# Mutational analysis of an antibody Fv against a MORN repeat protein

The target was a MORN repeat-containing protein from Bacteroidota.

Target sequence: MPTTIHKGRYTNNSDIICTFDGKNIYKGRYNNMSDQLFLFDGKHIYKGRYTNMSDVLYTYDGKHLYKGRYTNMSDILYTFDGKHIYKGRYTNMSDILYTFDGKHLYKGRYTNSSDILYTVDGSFPMPLWIVVI

The site ran across repeated strands bearing lysines, leucines and aromatic residues, and included the target's hydrophobic C-terminal end.

Starting Fv: VH: EVQLVQSGAEVKKPGSSVKVSCKASGGTFNDYAISWVRQAPGQGLEWMGGIRLILDIANYAQKFQGRVTITADESTSTAYMELSSLRSEDTAVYYCARTDYFMIEDDGGSWGQGTLVTVSS VL: NFMLTQPHSVSESPGKTVTISCTRSSGNIGSDDVYWYQQRPGSAPTTVIYRDNKRPSGVPDRFSGSIDSSSNSASLTISGLKTEDEADYYCQSFDPREQESVFGGGTKLTVL

A model of the two together, with the target as the first chain:
Amino acid sequence: MPTTIHKGRYTNNSDIICTFDGKNIYKGRYNNMSDQLFLFDGKHIYKGRYTNMSDVLYTYDGKHLYKGRYTNMSDILYTFDGKHIYKGRYTNMSDILYTFDGKHLYKGRYTNSSDILYTVDGSFPMPLWIVVI
Amino acid sequence: EVQLVQSGAEVKKPGSSVKVSCKASGGTFNDYAISWVRQAPGQGLEWMGGIRLILDIANYAQKFQGRVTITADESTSTAYMELSSLRSEDTAVYYCARTDYFMIEDDGGSWGQGTLVTVSS
Amino acid sequence: NFMLTQPHSVSESPGKTVTISCTRSSGNIGSDDVYWYQQRPGSAPTTVIYRDNKRPSGVPDRFSGSIDSSSNSASLTISGLKTEDEADYYCQSFDPREQESVFGGGTKLTVL
């Protein structure tokens, strides 16, 4: 079963904005080839369905998300610690943009229900939030 | 470079709706977000809402929630902003503006030429 | 939401330097990117600074942007002022948490 990403706190089909099949992100709730948007191979996030180096948007090394295909320090855009998404290279509390608990993506550092932005039905890798949000 | 061309000026009566178009050319339509910003005569810039084109997700300023609808048509590379229940206070120049969605272009975006909407009896 | 506060007007002589402030009411100014726009009378805005301190192609290097965490403000600095710099200037920040953009009230720059 593909992972579905829903706007808001519930998993209604009408709230689905995209799906993730473990490799590809598709617009909407169906995995039609014409709706395919991004490809993630565990390291690179590509625009489209192919793994050409010219299609790389971001590189993920397990901690940082980098602009482009390389892992230069100057290209760091976000940091992930398994719970929070931070702006930039550090994990200071003031740099927290979002919190993800495996089910909900929350705005800011807390997990109050009023802070919920999106709900996941399935598994969703942290760096892929950057192309969804 | 991406150019944004907006529809022409409109004169509207109170209680009606207006729909302003913003056609993008140059570059890839879905790589960007489009914001809508208005400016009443003699006043500052006011953000109304925006749309992330690739996912077709619109977000609105709280002040306009319920009255504004922002959409896009990928086949024509055109974004739209519709404002309903018009009042005289809605008389303004309405701008669309492009921002880089993925930070790929790193160019600071661009603005349409503006569309004057006049609301009068 | 937060507010961005700018001085209503500033003025300075040609060849001098002016700084326009943009103070954020809540949360940290450095948490979200700041943009600066120039708007000449009768014209659409144009970007002069994006992402705090970067200049678009074609914008002179006498335009610079900065962030001051201690005063919770951003600044646009224009050195070597020219009469063509006379315009309204707006700061803007996007709140990715609320998915909303906020503009400052604008500053009229007069070059005397």

All structures and effects described here came from computational prediction, and none was measured. Residues are numbered sequentially along each chain, and Fv residues are labelled heavy or light. Each variant was built on the working design, the best obtained up to that point.

## 1. Heavy position 104

The first mutation was I to V at heavy position 104, in CDR-H3, where the isoleucine rested against target L57. The variant's predicted affinity was roughly maintained, and the starting Fv remained the working design. Valine still reached target L57, suggesting that the extra carbon of isoleucine contributed little.

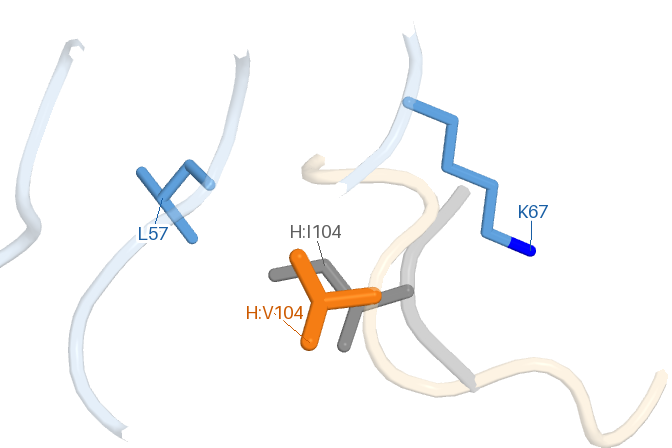
Heavy I to V at position 104, with the old side chain in gray, the new one in orange, and target L57 and K67 in blue. Dashes in these pictures mark polar contacts in a single prediction; the description keeps to bonds found in a majority of the models.

## 2. Heavy position 54 and light position 97

This variant combined I to W at heavy position 54 (CDR-H2) with R to F at light position 97 (CDR-L3). The isoleucine lay against target L37 and F38; the arginine contacted target L97, K107 and G108 and hydrogen-bonded to the backbone of target I96. The pair left the modelled complex about as stable as before and was not retained.

Tryptophan kept target F38 and bonded to the backbone of target V131, while phenylalanine touched only target K107. Light S31 lost a hydrogen bond and light E98 a salt bridge. Gains and losses may have offset each other.

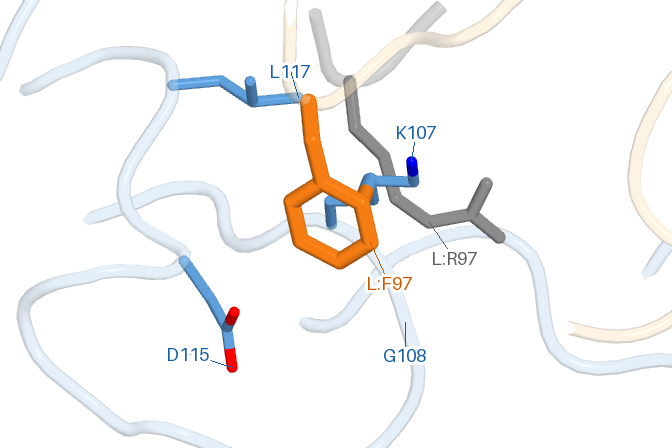
Light R to F at position 97 near target K107, G108, D115 and L117, with the old binder superposed on the new pose.

## 3. Light positions 96 and 97

The light chain received P to W at position 96 and R to W at position 97. The proline's backbone bonded to target Y98, and the arginine engaged target I96, L97, K107 and G108. On this prediction, the mutations would make binding weaker, and they were discarded. The variant could not be placed reliably, so its contacts were unknown; adjacent bulky rings may have been hard to accommodate.

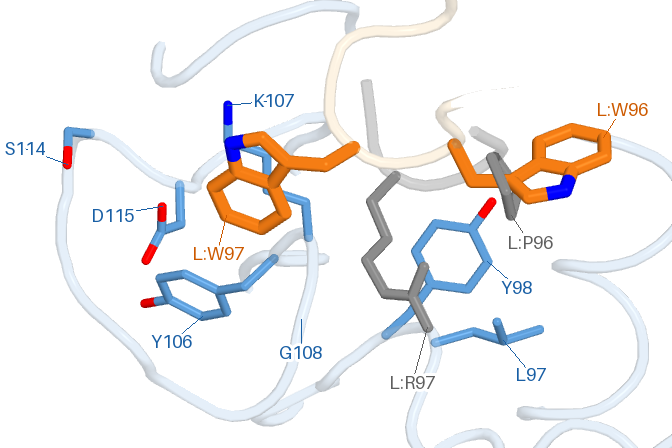
Light P to W at position 96 and R to W at position 97, overlaid on the earlier pose near target L97, Y98 and K107.

## 4. Heavy positions 54 and 55

The heavy chain received I to T at position 54 and L to I at position 55. Both original residues touched target L37, with the first also reaching target F38 and the second target V132. The computed verdict was impaired binding, and the working design stood. No dependable pose emerged. Smaller, polar threonine may have covered this hydrophobic patch poorly, although neither mutation was tested alone.

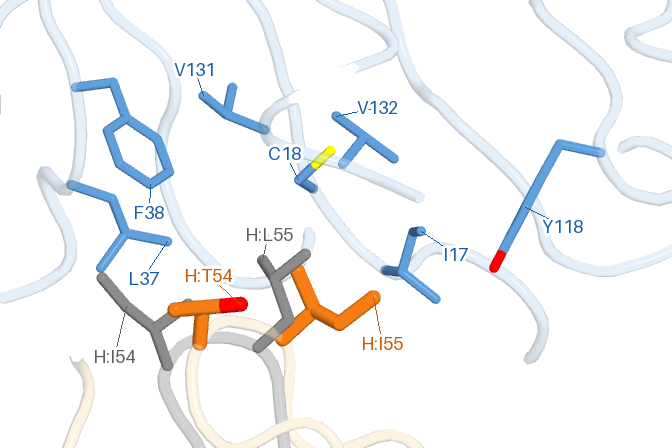
Heavy I to T at position 54 and L to I at position 55, overlaid on the earlier pose near target L37, F38 and V132.

## 5. Heavy position 103

The mutation was M to E at heavy position 103, where methionine leaned on target L77. It was beneficial for predicted binding and entered the working design. Glutamate only grazed target Y58, K67, L77 and Y78, so direct contacts did not explain the gain. A negative charge plausibly suited the lysine-rich surface.

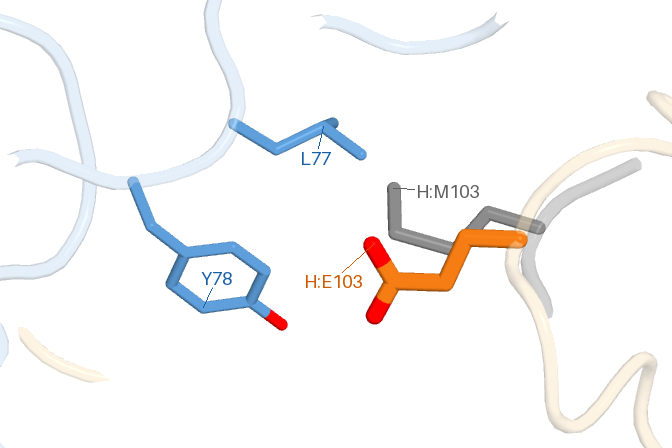
Heavy M to E at position 103 beside target L77 and Y78.

## 6. Heavy position 57 and light positions 51 and 98

This variant carried I to Y at heavy position 57, R to K at light position 51 and E to N at light position 98. The isoleucine contacted target I17, the arginine sat near the like charge of target K67, and the glutamate by now only brushed target K107. Predicted affinity increased, and all three mutations were carried forward.

Tyrosine spanned target K7, I17 and Y118, whereas neither new light residue made a persistent contact. Elsewhere, light D32 gained a salt bridge to target K107, light D95 a hydrogen bond to target Y98, and light R97 one to the backbone of target I130. Reduced repulsion or a resettled CDR-L3 could have contributed, but no single mutation could be credited.

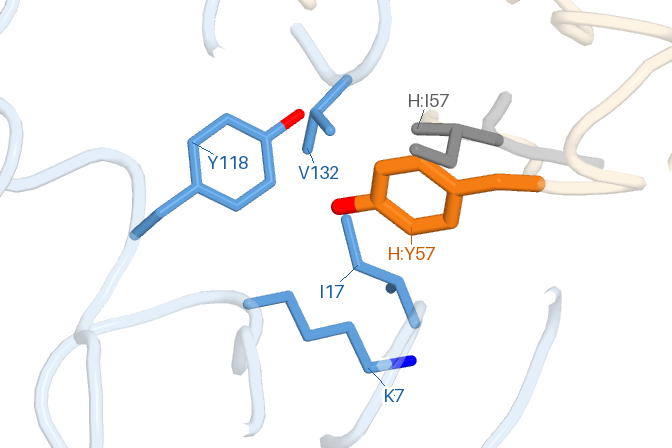
Heavy I to Y at position 57 among target K7, I17, Y118 and V132.

## 7. Heavy position 55 and light position 33

Here L to R at heavy position 55 accompanied D to S at light position 33 (CDR-L1). The leucine touched target V132, and the aspartate formed a salt bridge with target K87. The pair strongly destabilized the modelled complex and was dropped. The binding geometry was uncertain, but either placing a charge beside a hydrophobic residue or removing a lysine's acidic partner could have been costly.

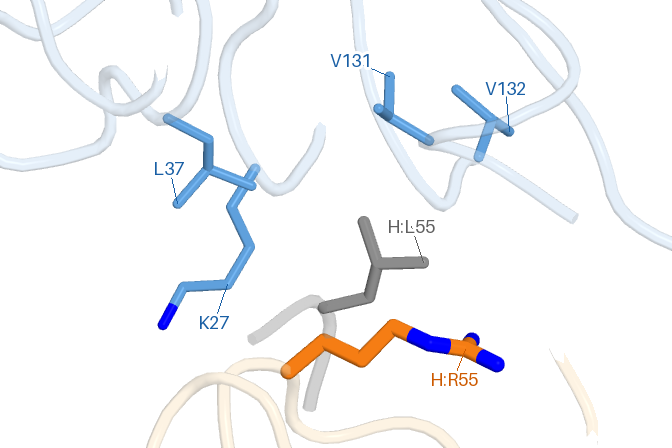
Heavy L to R at position 55, overlaid on the earlier pose near target K27, L37, V131 and V132.

## 8. Light position 99

The mutation was Q to L at light position 99, where glutamine hydrogen-bonded to target Y118. The prediction indicated weaker binding, so glutamine stayed. Leucine settled against target L117, but its side chain cannot hydrogen-bond, and the new hydrophobic contact apparently did not make up for the missing polar group.

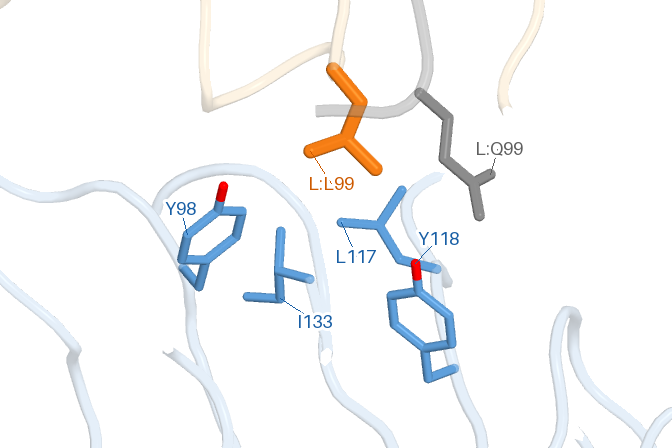
Light Q to L at position 99 with target Y98, L117, Y118 and I133.

## 9. Light position 94

The mutation F to Y at light position 94 altered a residue with no lasting target contact. The computed verdict was a large impairment, and phenylalanine was kept.

Tyrosine likewise made no lasting contact. Light P96, R97 and N98 gained interactions, but the salt bridges from light D32 to target K107 and from light D52 to target K87 disappeared, as did the contact of heavy I104 with target K67. The added hydroxyl probably acted indirectly, by rearranging nearby loops.

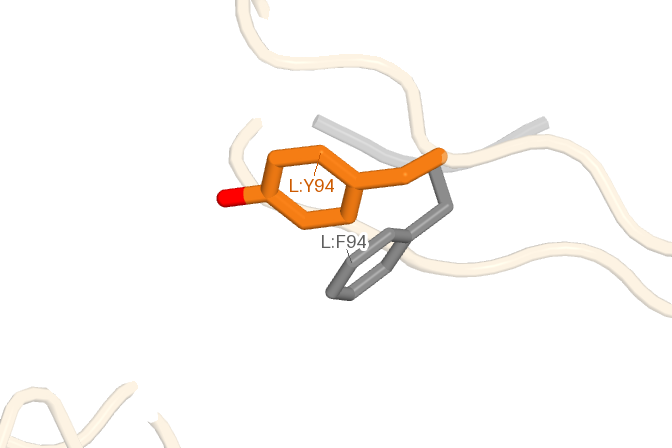
Light F to Y at position 94, with no target residue near enough to be drawn.

## 10. Heavy positions 54 and 57 and light position 97

This variant combined I to L at heavy position 54, Y to H at heavy position 57 and R to K at light position 97. The isoleucine covered target L37 and F38, and the tyrosine target K7, I17 and Y118. The arginine now lay against target I130 and I133, bonding to target Y58 and the I130 backbone. The combination was very harmful to predicted binding and was rejected.

Leucine preserved the isoleucine's contacts, and histidine lost target I17 but bonded to target Y118. Lysine left the C-terminal region for the backbone of target I96, while heavy R52 and E103 lost hydrogen bonds to target tyrosines. Charge alone may not have replaced arginine's branched bonding group, though the other mutations confounded this reading.

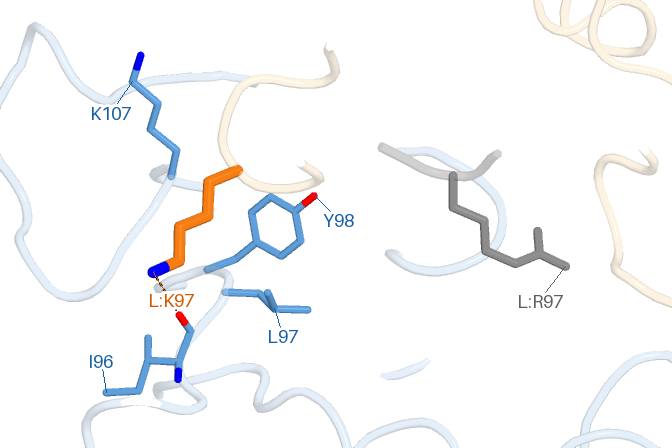
Light R to K at position 97 near target I96, L97, Y98 and K107, with the old binder superposed on the new pose.

## 11. Heavy positions 54 and 102 and light position 100

The mutations were I to T at heavy position 54, F to V at heavy position 102 and E to L at light position 100. The isoleucine touched target L37 and F38; the phenylalanine lay across target F38, L57 and Y58, its backbone bonding to the last. The glutamate had no consistent partner. Predicted affinity decreased sharply, and none was adopted. No trustworthy pose was obtained, but shrinking both residues around target F38 may have removed important packing.

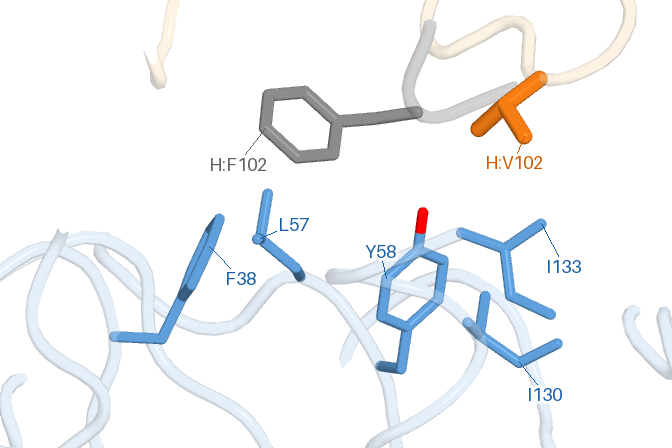
Heavy F to V at position 102, overlaid on the earlier pose near target F38, L57 and Y58.

## 12. Light positions 28 and 97

The light chain received N to L at position 28 and R to L at position 97. The asparagine skimmed target S94, and the arginine held target Y58, I130 and I133. The pair greatly destabilized the predicted complex and was set aside.

Light L28 remained peripheral, whereas light L97 lay against target K107, D115 and L117, and light D95 lost its bond to target Y98. Loss of the arginine's network seemed the likelier cause, although this variant did not isolate it.

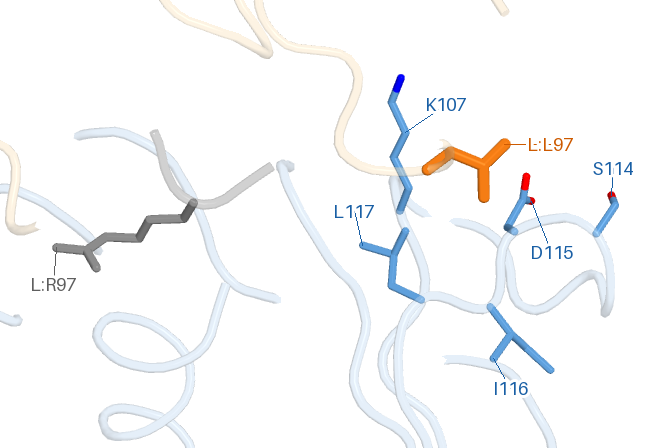
Light R to L at position 97 near target K107, D115 and L117, with the old binder superposed on the new pose.

## 13. Heavy position 52 and light position 97

This variant paired R to L at heavy position 52 with R to E at light position 97. Heavy R52 rested on target I133 and bonded to its backbone and to target Y118; light R97 engaged target Y58, I130 and I133. On this prediction, binding would be far weaker, so both arginines stayed. The Fv had no well-defined placement, possibly because it had lost hydrogen-bond donors to the target's C-terminal end from both chains.

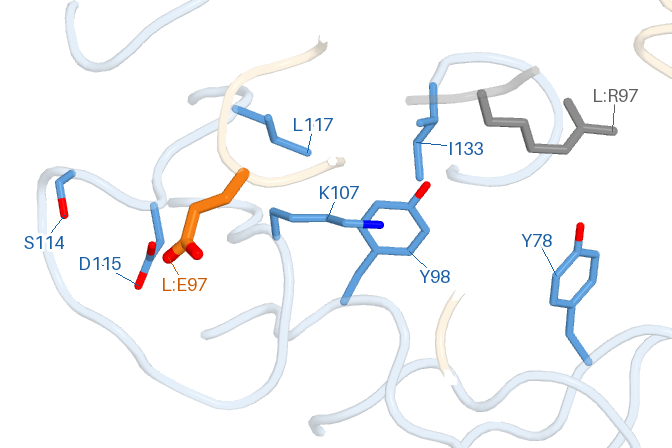
Light R to E at position 97, overlaid on the earlier pose near target Y78, Y98, K107 and I133.

## 14. Heavy position 101 and light positions 32 and 97

The mutations were Y to H at heavy position 101, D to Q at light position 32 and R to S at light position 97. The tyrosine bonded to the backbone of target V131 and I133, the aspartate paired with target K107, and the arginine contacted target Y58, I130 and I133. The predicted verdict was severe impairment, and the working design was unchanged.

The pose shifted, leaving histidine and glutamine with only glancing contacts and serine against target K107. Several polar anchors vanished together, which probably explained the decline without identifying which mattered most.

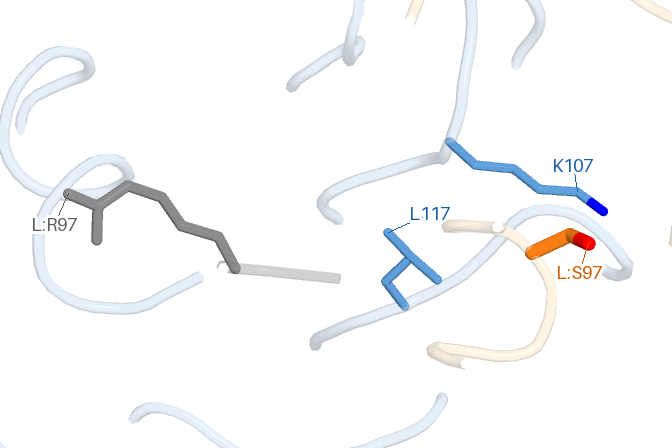
Light R to S at position 97 near target K107 and L117, with the old binder superposed on the new pose.

## 15. Heavy position 57 and light position 28

Here Y to I at heavy position 57, a reversion, accompanied N to S at light position 28. The tyrosine contacted target K7, I17 and Y118, and the asparagine scarcely reached target S94. The pair was beneficial for predicted binding and joined the working design.

Isoleucine touched only target I17, and serine remained marginal. Light Q99 lost its bond to target Y118, but light D95 gained a salt bridge to target K107, the light D32 backbone bonded to target K87, and light R97 bonded to target Y78. The benefit may have come from better seating of the light chain, attributable to either mutation or both.

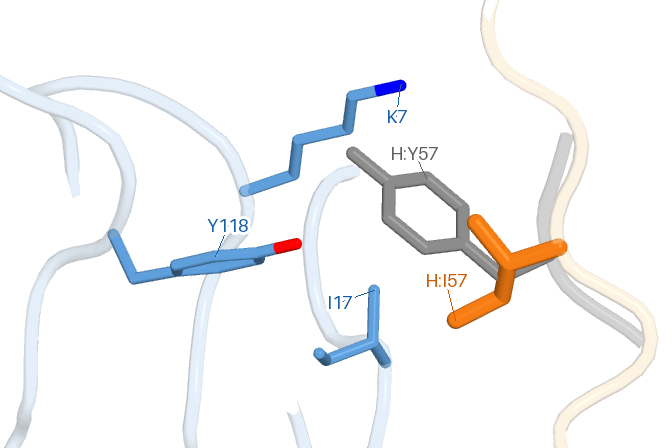
Heavy Y to I at position 57 beside target K7, I17 and Y118.

## 16. Light position 97

The mutation R to F at light position 97 was made alone. The arginine bonded to target Y58, Y78 and the I130 backbone while lying against target I130 and I133. Predicted affinity fell steeply, and arginine was retained.

Phenylalanine fitted among target Y78, Y98, I130 and I133 but made no hydrogen bonds, and heavy F102, heavy I104 and light S31 lost contacts. Filling this space was apparently not enough. The same mutation may have been tolerated in variant 2 because the arginine's network had not yet formed, or because the accompanying tryptophan compensated.

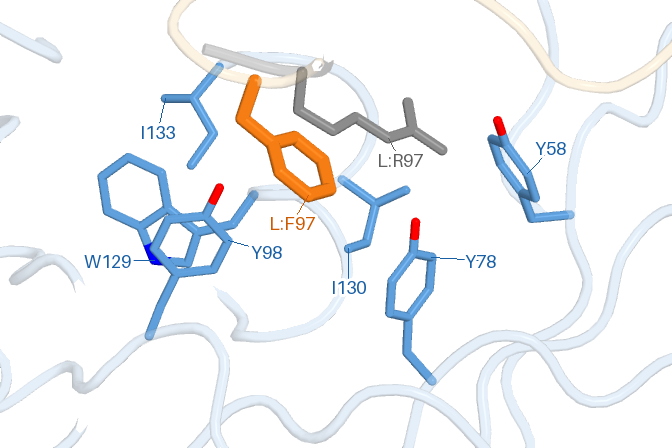
Light R to F at position 97 among target Y58, Y78, Y98, I130 and I133.

## Final design and target preferences

Variant 15 was the best design, with predicted binding far better than that of the starting Fv and a confidently modelled interface. It carried M to E at heavy position 103 and, in the light chain, N to S at position 28, R to K at position 51 and E to N at position 98.

Final Fv: VH: EVQLVQSGAEVKKPGSSVKVSCKASGGTFNDYAISWVRQAPGQGLEWMGGIRLILDIANYAQKFQGRVTITADESTSTAYMELSSLRSEDTAVYYCARTDYFEIEDDGGSWGQGTLVTVSS VL: NFMLTQPHSVSESPGKTVTISCTRSSGSIGSDDVYWYQQRPGSAPTTVIYKDNKRPSGVPDRFSGSIDSSSNSASLTISGLKTEDEADYYCQSFDPRNQESVFGGGTKLTVL

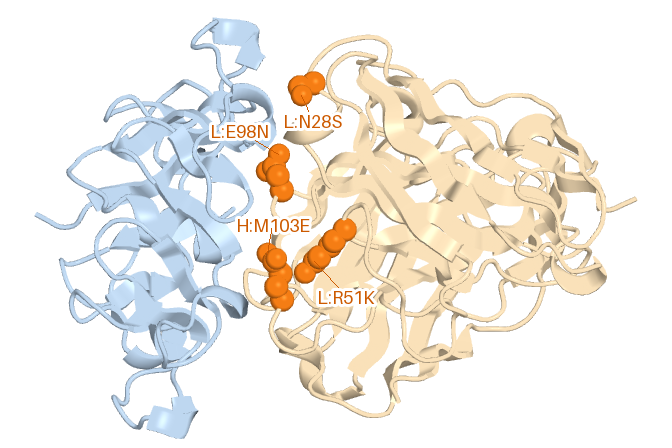
The final complex, with the target in pale blue, the binder in pale orange and side chains differing from the start as orange spheres.

The predictions favored acidic residues facing the target's lysines. Heavy D31 and D56 paired with target K47 and K27, respectively; light D33 and D52 with target K87; and light D32 and D95 with target K107. Glutamate at heavy position 103, which ultimately bonded to target Y78, was the only mutation predicted to help on its own.

They also favored hydrophobic side chains at heavy positions 54, 55 and 102, covering target L37, F38, L57, Y58 and V132, and large hydrogen-bond donors at heavy R52, heavy Y101 and light R97, reaching the target's C-terminal backbone. Of these, only light R97 was tested alone. Isoleucine sufficed at heavy position 57, and valine was tolerated at heavy position 104 in the starting Fv.

The predictions argued against replacing light R97 once its network had formed, adding a hydroxyl to light F94, or placing leucine at light position 99. With less certainty, because those mutations came in groups, they disfavored making the heavy chain's hydrophobic patch smaller or more polar and removing the light chain's aspartates.